The target is a DUF1398 family protein from Bacillaceae.

Target sequence: MLDELSQRGINEYEIEVATGQATYKGVYKEFKTDSQVNLVVSDNFNRKKVLAAIANISLPFLAFLQEIAEAGIVSYRVLIQEKKVLYLGARGEEIEEQLKI

Starting nanobody, numbered sequentially along the chain: EVQLLESGGGLVQPGGSLRLSCAASGRTDFIAIMAWFRQAPGKERELVSEIYSRGNSEYADSVKGRFTISRDNSKNTLYLQMNSLKPEDTAVYYCNALKLGKVYVETYWGQGTLVTVSS

Predicted structure:
Amino acid sequence: MLDELSQRGINEYEIEVATGQATYKGVYKEFKTDSQVNLVVSDNFNRKKVLAAIANISLPFLAFLQEIAEAGIVSYRVLIQEKKVLYLGARGEEIEEQLKI
Amino acid sequence: EVQLLESGGGLVQPGGSLRLSCAASGRTDFIAIMAWFRQAPGKERELVSEIYSRGNSEYADSVKGRFTISRDNSKNTLYLQMNSLKPEDTAVYYCNALKLGKVYVETYWGQGTLVTVSS
Repeated sequence: MLDELSQRGINEYEIEVATGQATYKGVYKEFKTDSQVNLVVSDNFNRKKVLAAIANISLPFLAFLQEIAEAGIVSYRVLIQEKKVLYLGARGEEIEEQLKI
Repeated sequence: EVQLLESGGGLVQPGGSLRLSCAASGRTDFIAIMAWFRQAPGKERELVSEIYSRGNSEYADSVKGRFTISRDNSKNTLYLQMNSLKPEDTAVYYCNALKLGKVYVETYWGQGTLVTVSS
């Protein structure tokens, strides 16, 4: 899955949670997708709620975005080579997830 | 899941044109990238062109100026207009889609359509 992005020259991508817009970045390319949703990100960061959404591996993507928006996540970055995800709250809160291979 | 179905391949003389189509069906929400790849006999599969959801596109150097990628978002259909075809363009052409997932992307491939450019 992530290997296929790496083969296309993409090193990371970032999701804006309110819109579902993705920015894909590599050495020689960068592009953005369209906004596909209009979610409200909560002012109240909730670490436990973020971790619960992460742990629920069966969530559809829209439901996942809804849950982390309600938990106060503004954006997240997928770092493909490092196999990790960095979740950001509005006041600089951070949660790191290590992806399993 | 997404299903991709290519059409429009065939035999054409050098200098001719073909238009490939790829119909996407199923759960097509959050498709970020659609692309055409090709694989000639004895060669590795290579990216021909890709188009992003905002409509901007990129091309392999070998096809720039001759091929045009486009999509009809209302029909979830990807096109490749191939002009000024050369024998080197002979290959099986594959439709490809990347769909956003939670912390990964989902990759989908069509079965391919053969393009033969022969004098």

Every structure and outcome here is computed, so statements about binding are predictions with no measured affinity behind them.

Round 1 tries F30L/L100W, which is disfavored by the calculation. In the starting binder, Phe30 of CDR1 rests on target Gln36 and Phe61, while Leu100 of CDR3 lies against target Ile15, Ala22 and Phe61. The variant yields no reliable pose. Tryptophan may be too bulky here, but the two substitutions cannot be judged separately.

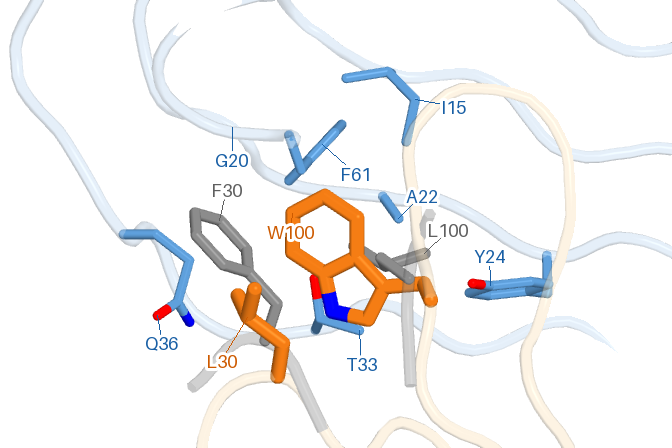
F30L/L100W near target Ile15, Ala22, Gln36 and Phe61, with old side chains gray, new ones orange and target residues blue. Here and below, any dashes link polar atoms that lie close in one sampled model; some don't hold up in repeat predictions, and the text doesn't count them.

Round 2 makes V105I in CDR3, and the prediction is essentially unchanged. Binder Val105 touches Leu5 on a target helix, and the longer isoleucine also reaches target Tyr24. The extra methylene seems to fit without adding much, so valine stays.

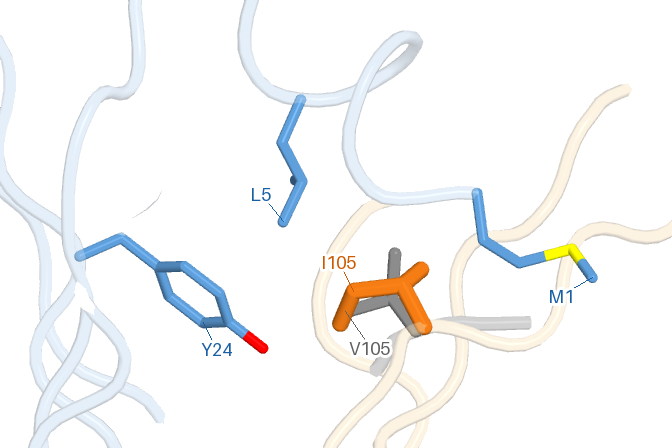
V105I with target Met1, Leu5 and Tyr24.

In round 3, A32V/K102P comes out ahead in the prediction. In CDR1, Val32 keeps alanine's contact with target Tyr24 and adds target Thr33. In CDR3, Pro102 gives up lysine's hydrogen bonds to the backbone of target Ala53 and Ile54, but retains the packing on target Phe64 and the backbone hydrogen bond to target Tyr76. Elsewhere, binder Ser53 loses its hydrogen bond to the target Asp34 backbone, and binder Leu100 leaves target Ala22. Fuller packing from valine or a stiffer loop from proline could explain the gain. Both are carried into the new running best.

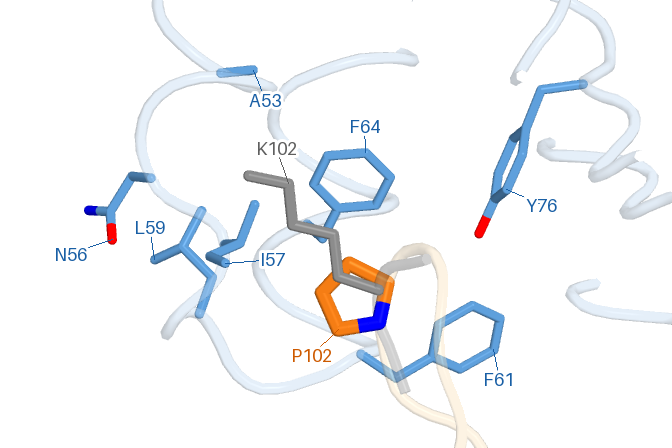
K102P with target Ala53, Phe61, Phe64 and Tyr76.

Round 4 tests F30S/L100Y, a pair predicted to be severely damaging. In the running best, Phe30 covers target Gln36, Val37 and Phe61, and Leu100 meets target Tyr13, Ile15 and Phe61. No dependable pose emerges for the variant. Both substitutions alter the packing around target Phe61, one removing a ring and the other adding one, and either could be responsible.

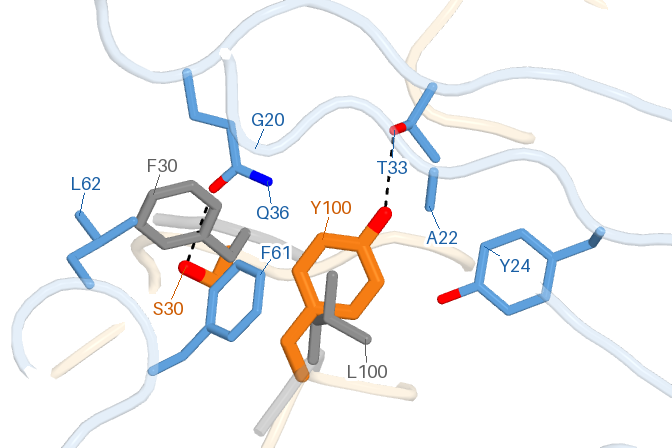
F30S/L100Y with target Ala22, Tyr24, Gln36 and Phe61.

Round 5 changes CDR2 with Y52S/S53D, and the result is inferior by the score. Binder Ser52 still touches target Phe31 but lacks tyrosine's hydrogen bond to target Lys29. Binder Asp53 contacts target Thr33, yet brings a negative charge close to target Asp34. The lost bond and the charge repulsion are both plausible costs.

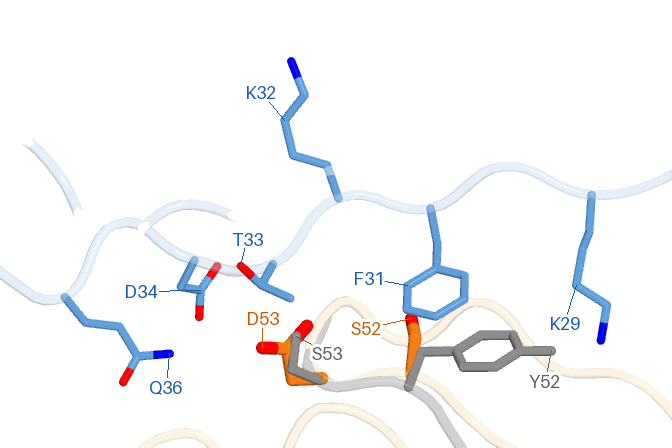
Y52S/S53D with target Lys29, Phe31, Thr33 and Asp34.

With F30Y/Y52R in round 6, the design falls far behind in the prediction. The model cannot place it with confidence, so the new contacts are unknown. A hydroxyl at binder position 30 might disturb the packing near target Val37 and Phe61, while arginine at 52 would put a positive charge where tyrosine bonded to target Lys29.

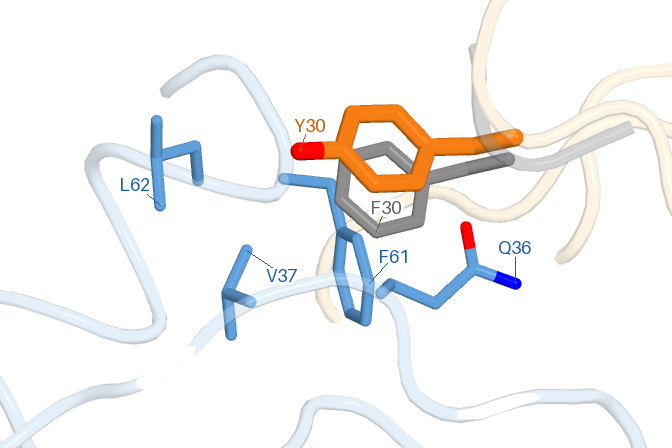
F30Y with target Gln36, Val37, Phe61 and Leu62.

Round 7 introduces A35Q/R54E, which the calculation strongly disfavors. Binder Gln35 in CDR1 forms a hydrogen bond to target Arg8, which alanine only grazed. However, binder Phe37 loses its packing on that arginine and binder Asn96 loses its hydrogen bond to it, suggesting that glutamine displaces existing partners. In CDR2, Glu54 bonds to the backbone of target Lys32 instead of Thr33 and forfeits arginine's salt bridge with target Asp34. Either disruption may account for the drop.

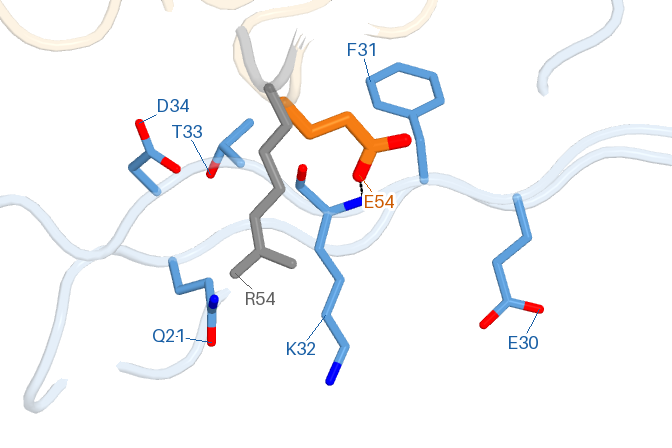
R54E with target Lys32, Thr33 and Asp34.

Round 8 takes F30L alone, and it is inferior by the score. Binder Leu30 keeps target Gln36 and Phe61 but trades target Val37 for Leu62. The broad phenylalanine ring probably fits this patch better than a branched chain does. This substitution may therefore have contributed in round 1, although here the complex still has a defined pose.

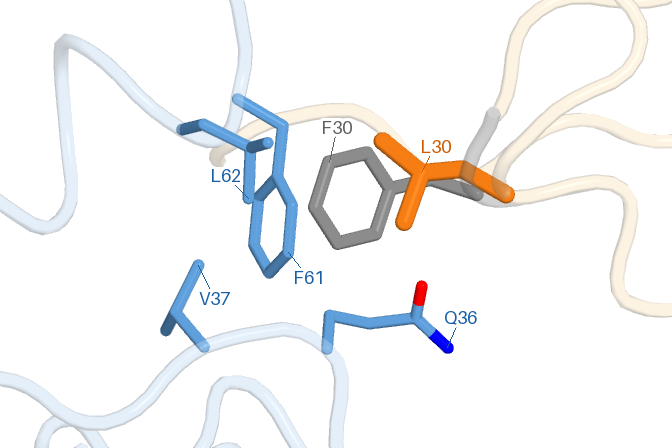
F30L with target Gln36, Val37, Phe61 and Leu62.

Y52L, in round 9, comes out behind in the prediction. Binder Leu52 maintains the contact with Phe31 on a target strand but has no hydroxyl to bond with target Lys29. Hydrophobic contact with the phenylalanine alone appears to be insufficient.

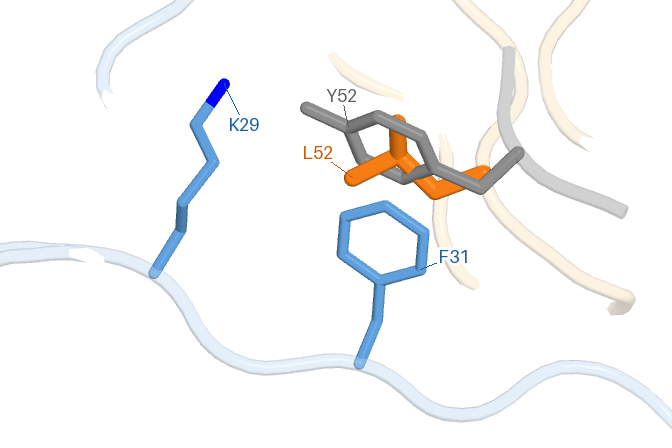
Y52L with target Lys29 and Phe31.

Round 10 tries P102L, which is predicted to be highly damaging. Binder Pro102 sits against target Phe64 and bonds through its backbone to target Tyr76, whereas the leucine variant has no trustworthy pose. Lysine supported a pose at this position, so proline is not the only option. Leucine may combine the loss of loop rigidity with a branched shape that fits poorly.

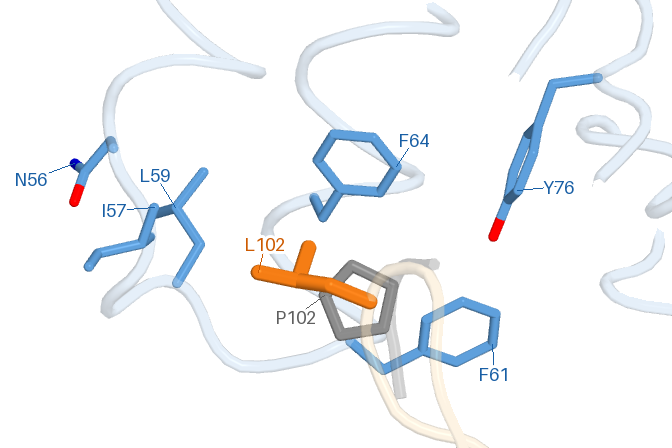
P102L with target Ile57, Leu59, Phe61, Phe64 and Tyr76.

Round 11 makes S53G in CDR2, and the calculation favors it. Neither serine nor glycine makes much contact with the target, but the neighbors shift. Binder Val32 moves from target Thr33 to Phe31, and binder Ile33 gains target Arg8. Binder Tyr52 now packs against target Lys29 instead of hydrogen bonding to it, while binder Arg54 leaves target Lys32. Glycine's backbone freedom may let the loops settle more comfortably. S53G joins the running best.

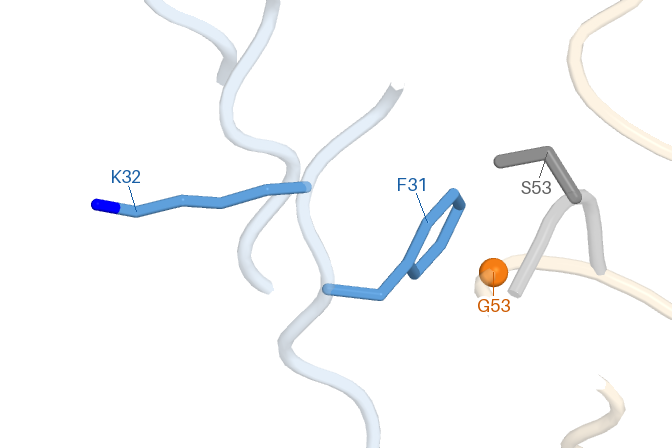
S53G with target Phe31 and Lys32, the old binder laid onto the new pose.

In round 12, I33L/Y52W is disfavored by the calculation. Binder Leu33 touches target Arg8 as isoleucine did. Binder Trp52 keeps target Phe31 and reaches target Arg8 and Ile10, but abandons target Lys29. Binder Val32 also loses target Phe31, and binder Leu98 loses target Arg8. The larger ring may unsettle this cluster, though the effect of I33L is not isolated.

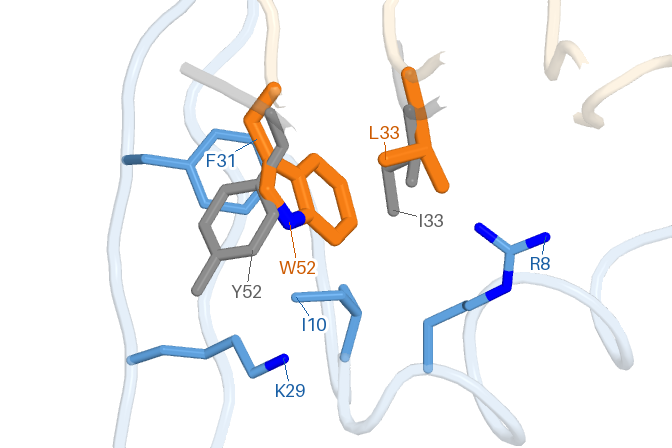
I33L/Y52W with target Arg8, Ile10, Lys29 and Phe31.

Round 13 combines Y52N/N96Y and is far inferior by the score. No convincing pose is found. The pair removes the binder ring that lay against target Lys29 and Phe31, and replaces the small CDR3 amide that bonded to target Arg8 with a bulky aromatic. Lost packing, crowding or both could be at work.

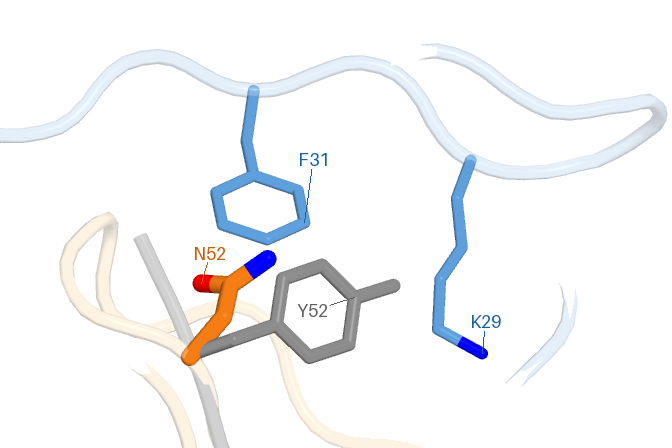
Y52N with target Lys29 and Phe31, the variant laid onto the earlier design's pose.

Round 14 tests Y52V, which comes out behind in the prediction. Binder Val52 touches target Phe31 but not Lys29, and the CDR1 contacts gained in round 11 disappear. A salt bridge between binder Arg54 and target Asp34 returns without rescuing the result. As with leucine, the likely shortfall is a side chain that cannot engage both of tyrosine's partners.

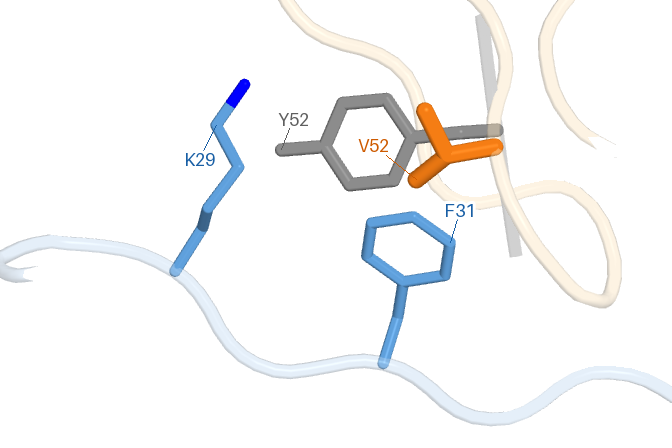
Y52V with target Lys29 and Phe31.

D29S, in round 15, is predicted to be tolerated, with no real change. Both side chains at this CDR1 position only brush target Gln36, so the charge seems to matter little. The running best keeps Asp29.

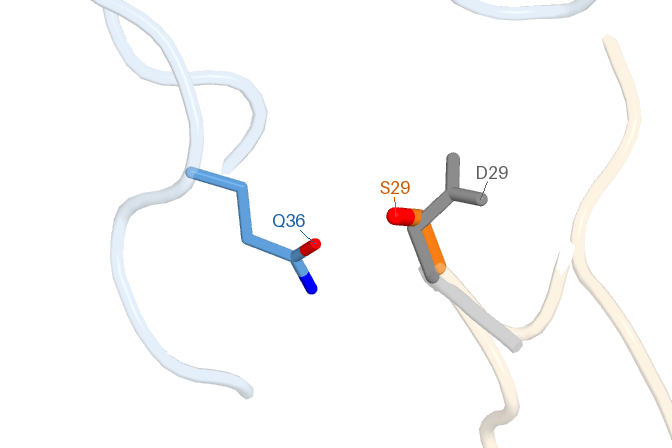
D29S with target Gln36.

Round 16 makes L100Q, which is predicted to be advantageous. Binder Gln100 preserves leucine's packing on target Tyr13 and Phe61, adds target Ile15, and hydrogen bonds to target Tyr13 and Tyr24. This site mixes nonpolar surface with polar groups, which plausibly suits a slender chain ending in an amide. Nearby, the backbone hydrogen bond to target Tyr13 passes from binder Tyr104 to Val103. Binder Tyr104 gains target Leu2, and binder Thr107 loses its hydrogen bond to target Glu4. L100Q is carried into the running best.

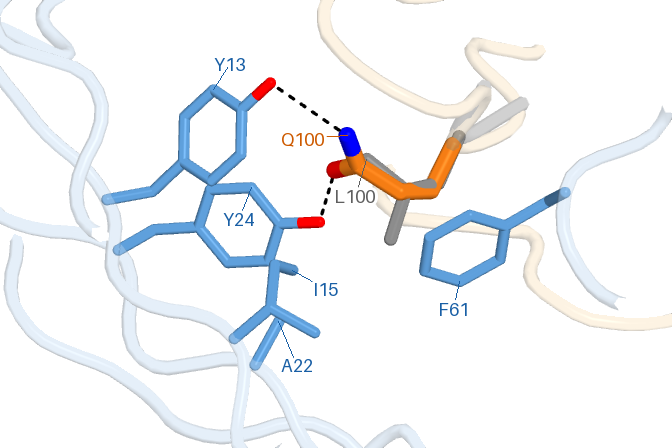
L100Q with target Tyr13, Ile15, Tyr24 and Phe61.

Round 17 introduces T107E in CDR3, and the calculation rates it about level. Threonine had little contact with the target. Binder Glu107 forms a salt bridge with target Arg8 but also lies against the negatively charged target Glu4. Attraction and repulsion may cancel, and Thr107 is retained.

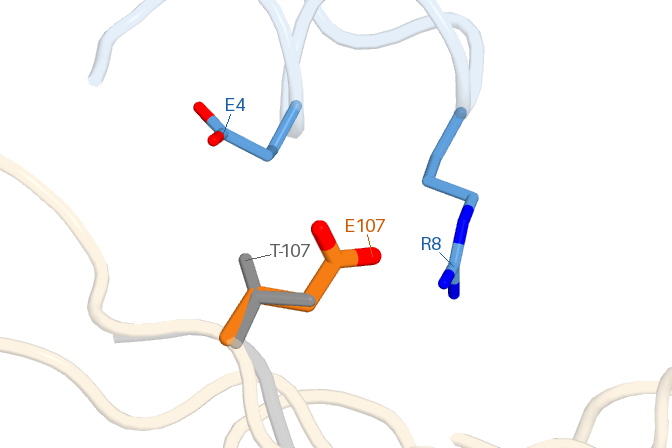
T107E with target Glu4 and Arg8.

Round 18 pairs R54A/G101M, and the design is inferior by the score. Binder Arg54 has no stable target contact by this stage, and Met101 in CDR3 only skims target Tyr13 and the stretch from Ser58 to Phe61. Despite some new contacts elsewhere, CDR1 loses the backbone hydrogen bond from Phe30 to target Gln36, along with packing on target Phe31 and Arg8. The effect looks indirect, perhaps a change in loop shape, and cannot be assigned to either substitution.

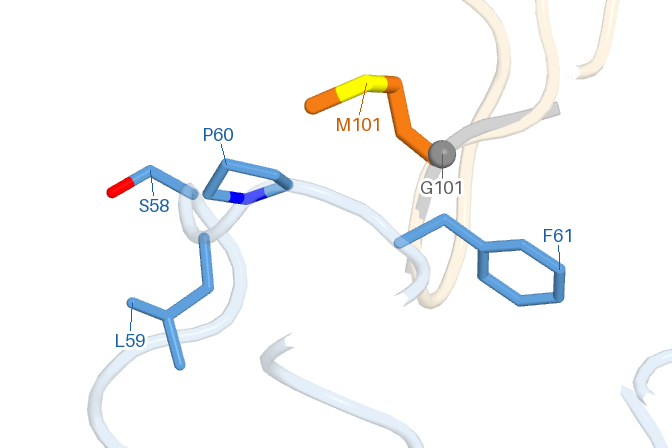
G101M with target Ser58, Leu59, Pro60 and Phe61.

The best design overall is the one from round 16, carrying A32V/S53G/L100Q/K102P. It comes out far ahead of the start in the prediction, and its interface is modelled with confidence.

Final sequence: EVQLLESGGGLVQPGGSLRLSCAASGRTDFIVIMAWFRQAPGKERELVSEIYGRGNSEYADSVKGRFTISRDNSKNTLYLQMNSLKPEDTAVYYCNALKQGPVYVETYWGQGTLVTVSS

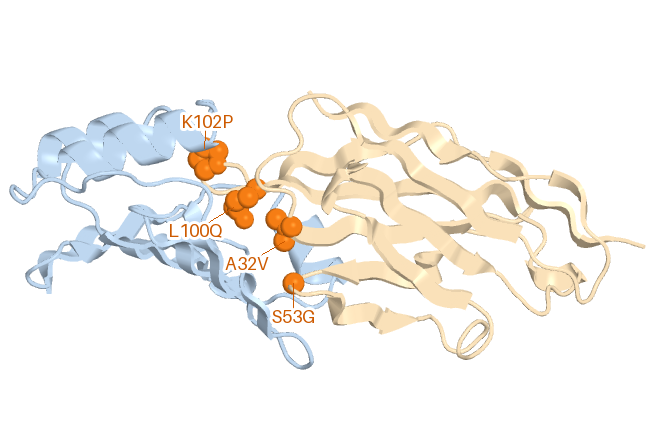
The whole final complex, with the target pale blue, the binder pale orange and side chains that differ from the start as orange spheres.

Against this target, the predictions favor a CDR3 that combines close packing with hydrogen bonds. Binder position 100 does best with glutamine, reaching target Tyr13 and Tyr24 while lying against Ile15 and Phe61. Proline at 102 fits against target Phe61 and Phe64 and keeps the backbone bond to target Tyr76. Binder Val103, Tyr104 and Val105 supply hydrophobic contact with target Val78, Val85, Leu99, Ile57 and the N-terminal residues.

In the other loops, the calculation prefers phenylalanine at binder position 30, beside target Gln36 and Phe61, and tyrosine at 52, spanning target Lys29 and Phe31. Glycine is favored at 53, and valine at 32 packs on target Tyr24 and Phe31, although its benefit was seen only together with Pro102. The modelled interface also surrounds target Arg8 with binder Ile33, Phe37, Glu50, Asn96 and Leu98, and pairs target Lys29 with binder Glu50 and Glu58. Binder positions 29, 105 and 107 tolerate the substitutions tried.

The predictions argue against leucine at binder position 30 or 102, and against replacements at 52 that lose target Lys29. With less certainty, because they come from paired substitutions, they also discourage large aromatics at 100, crowding around target Arg8, and acidic side chains next to target Asp34.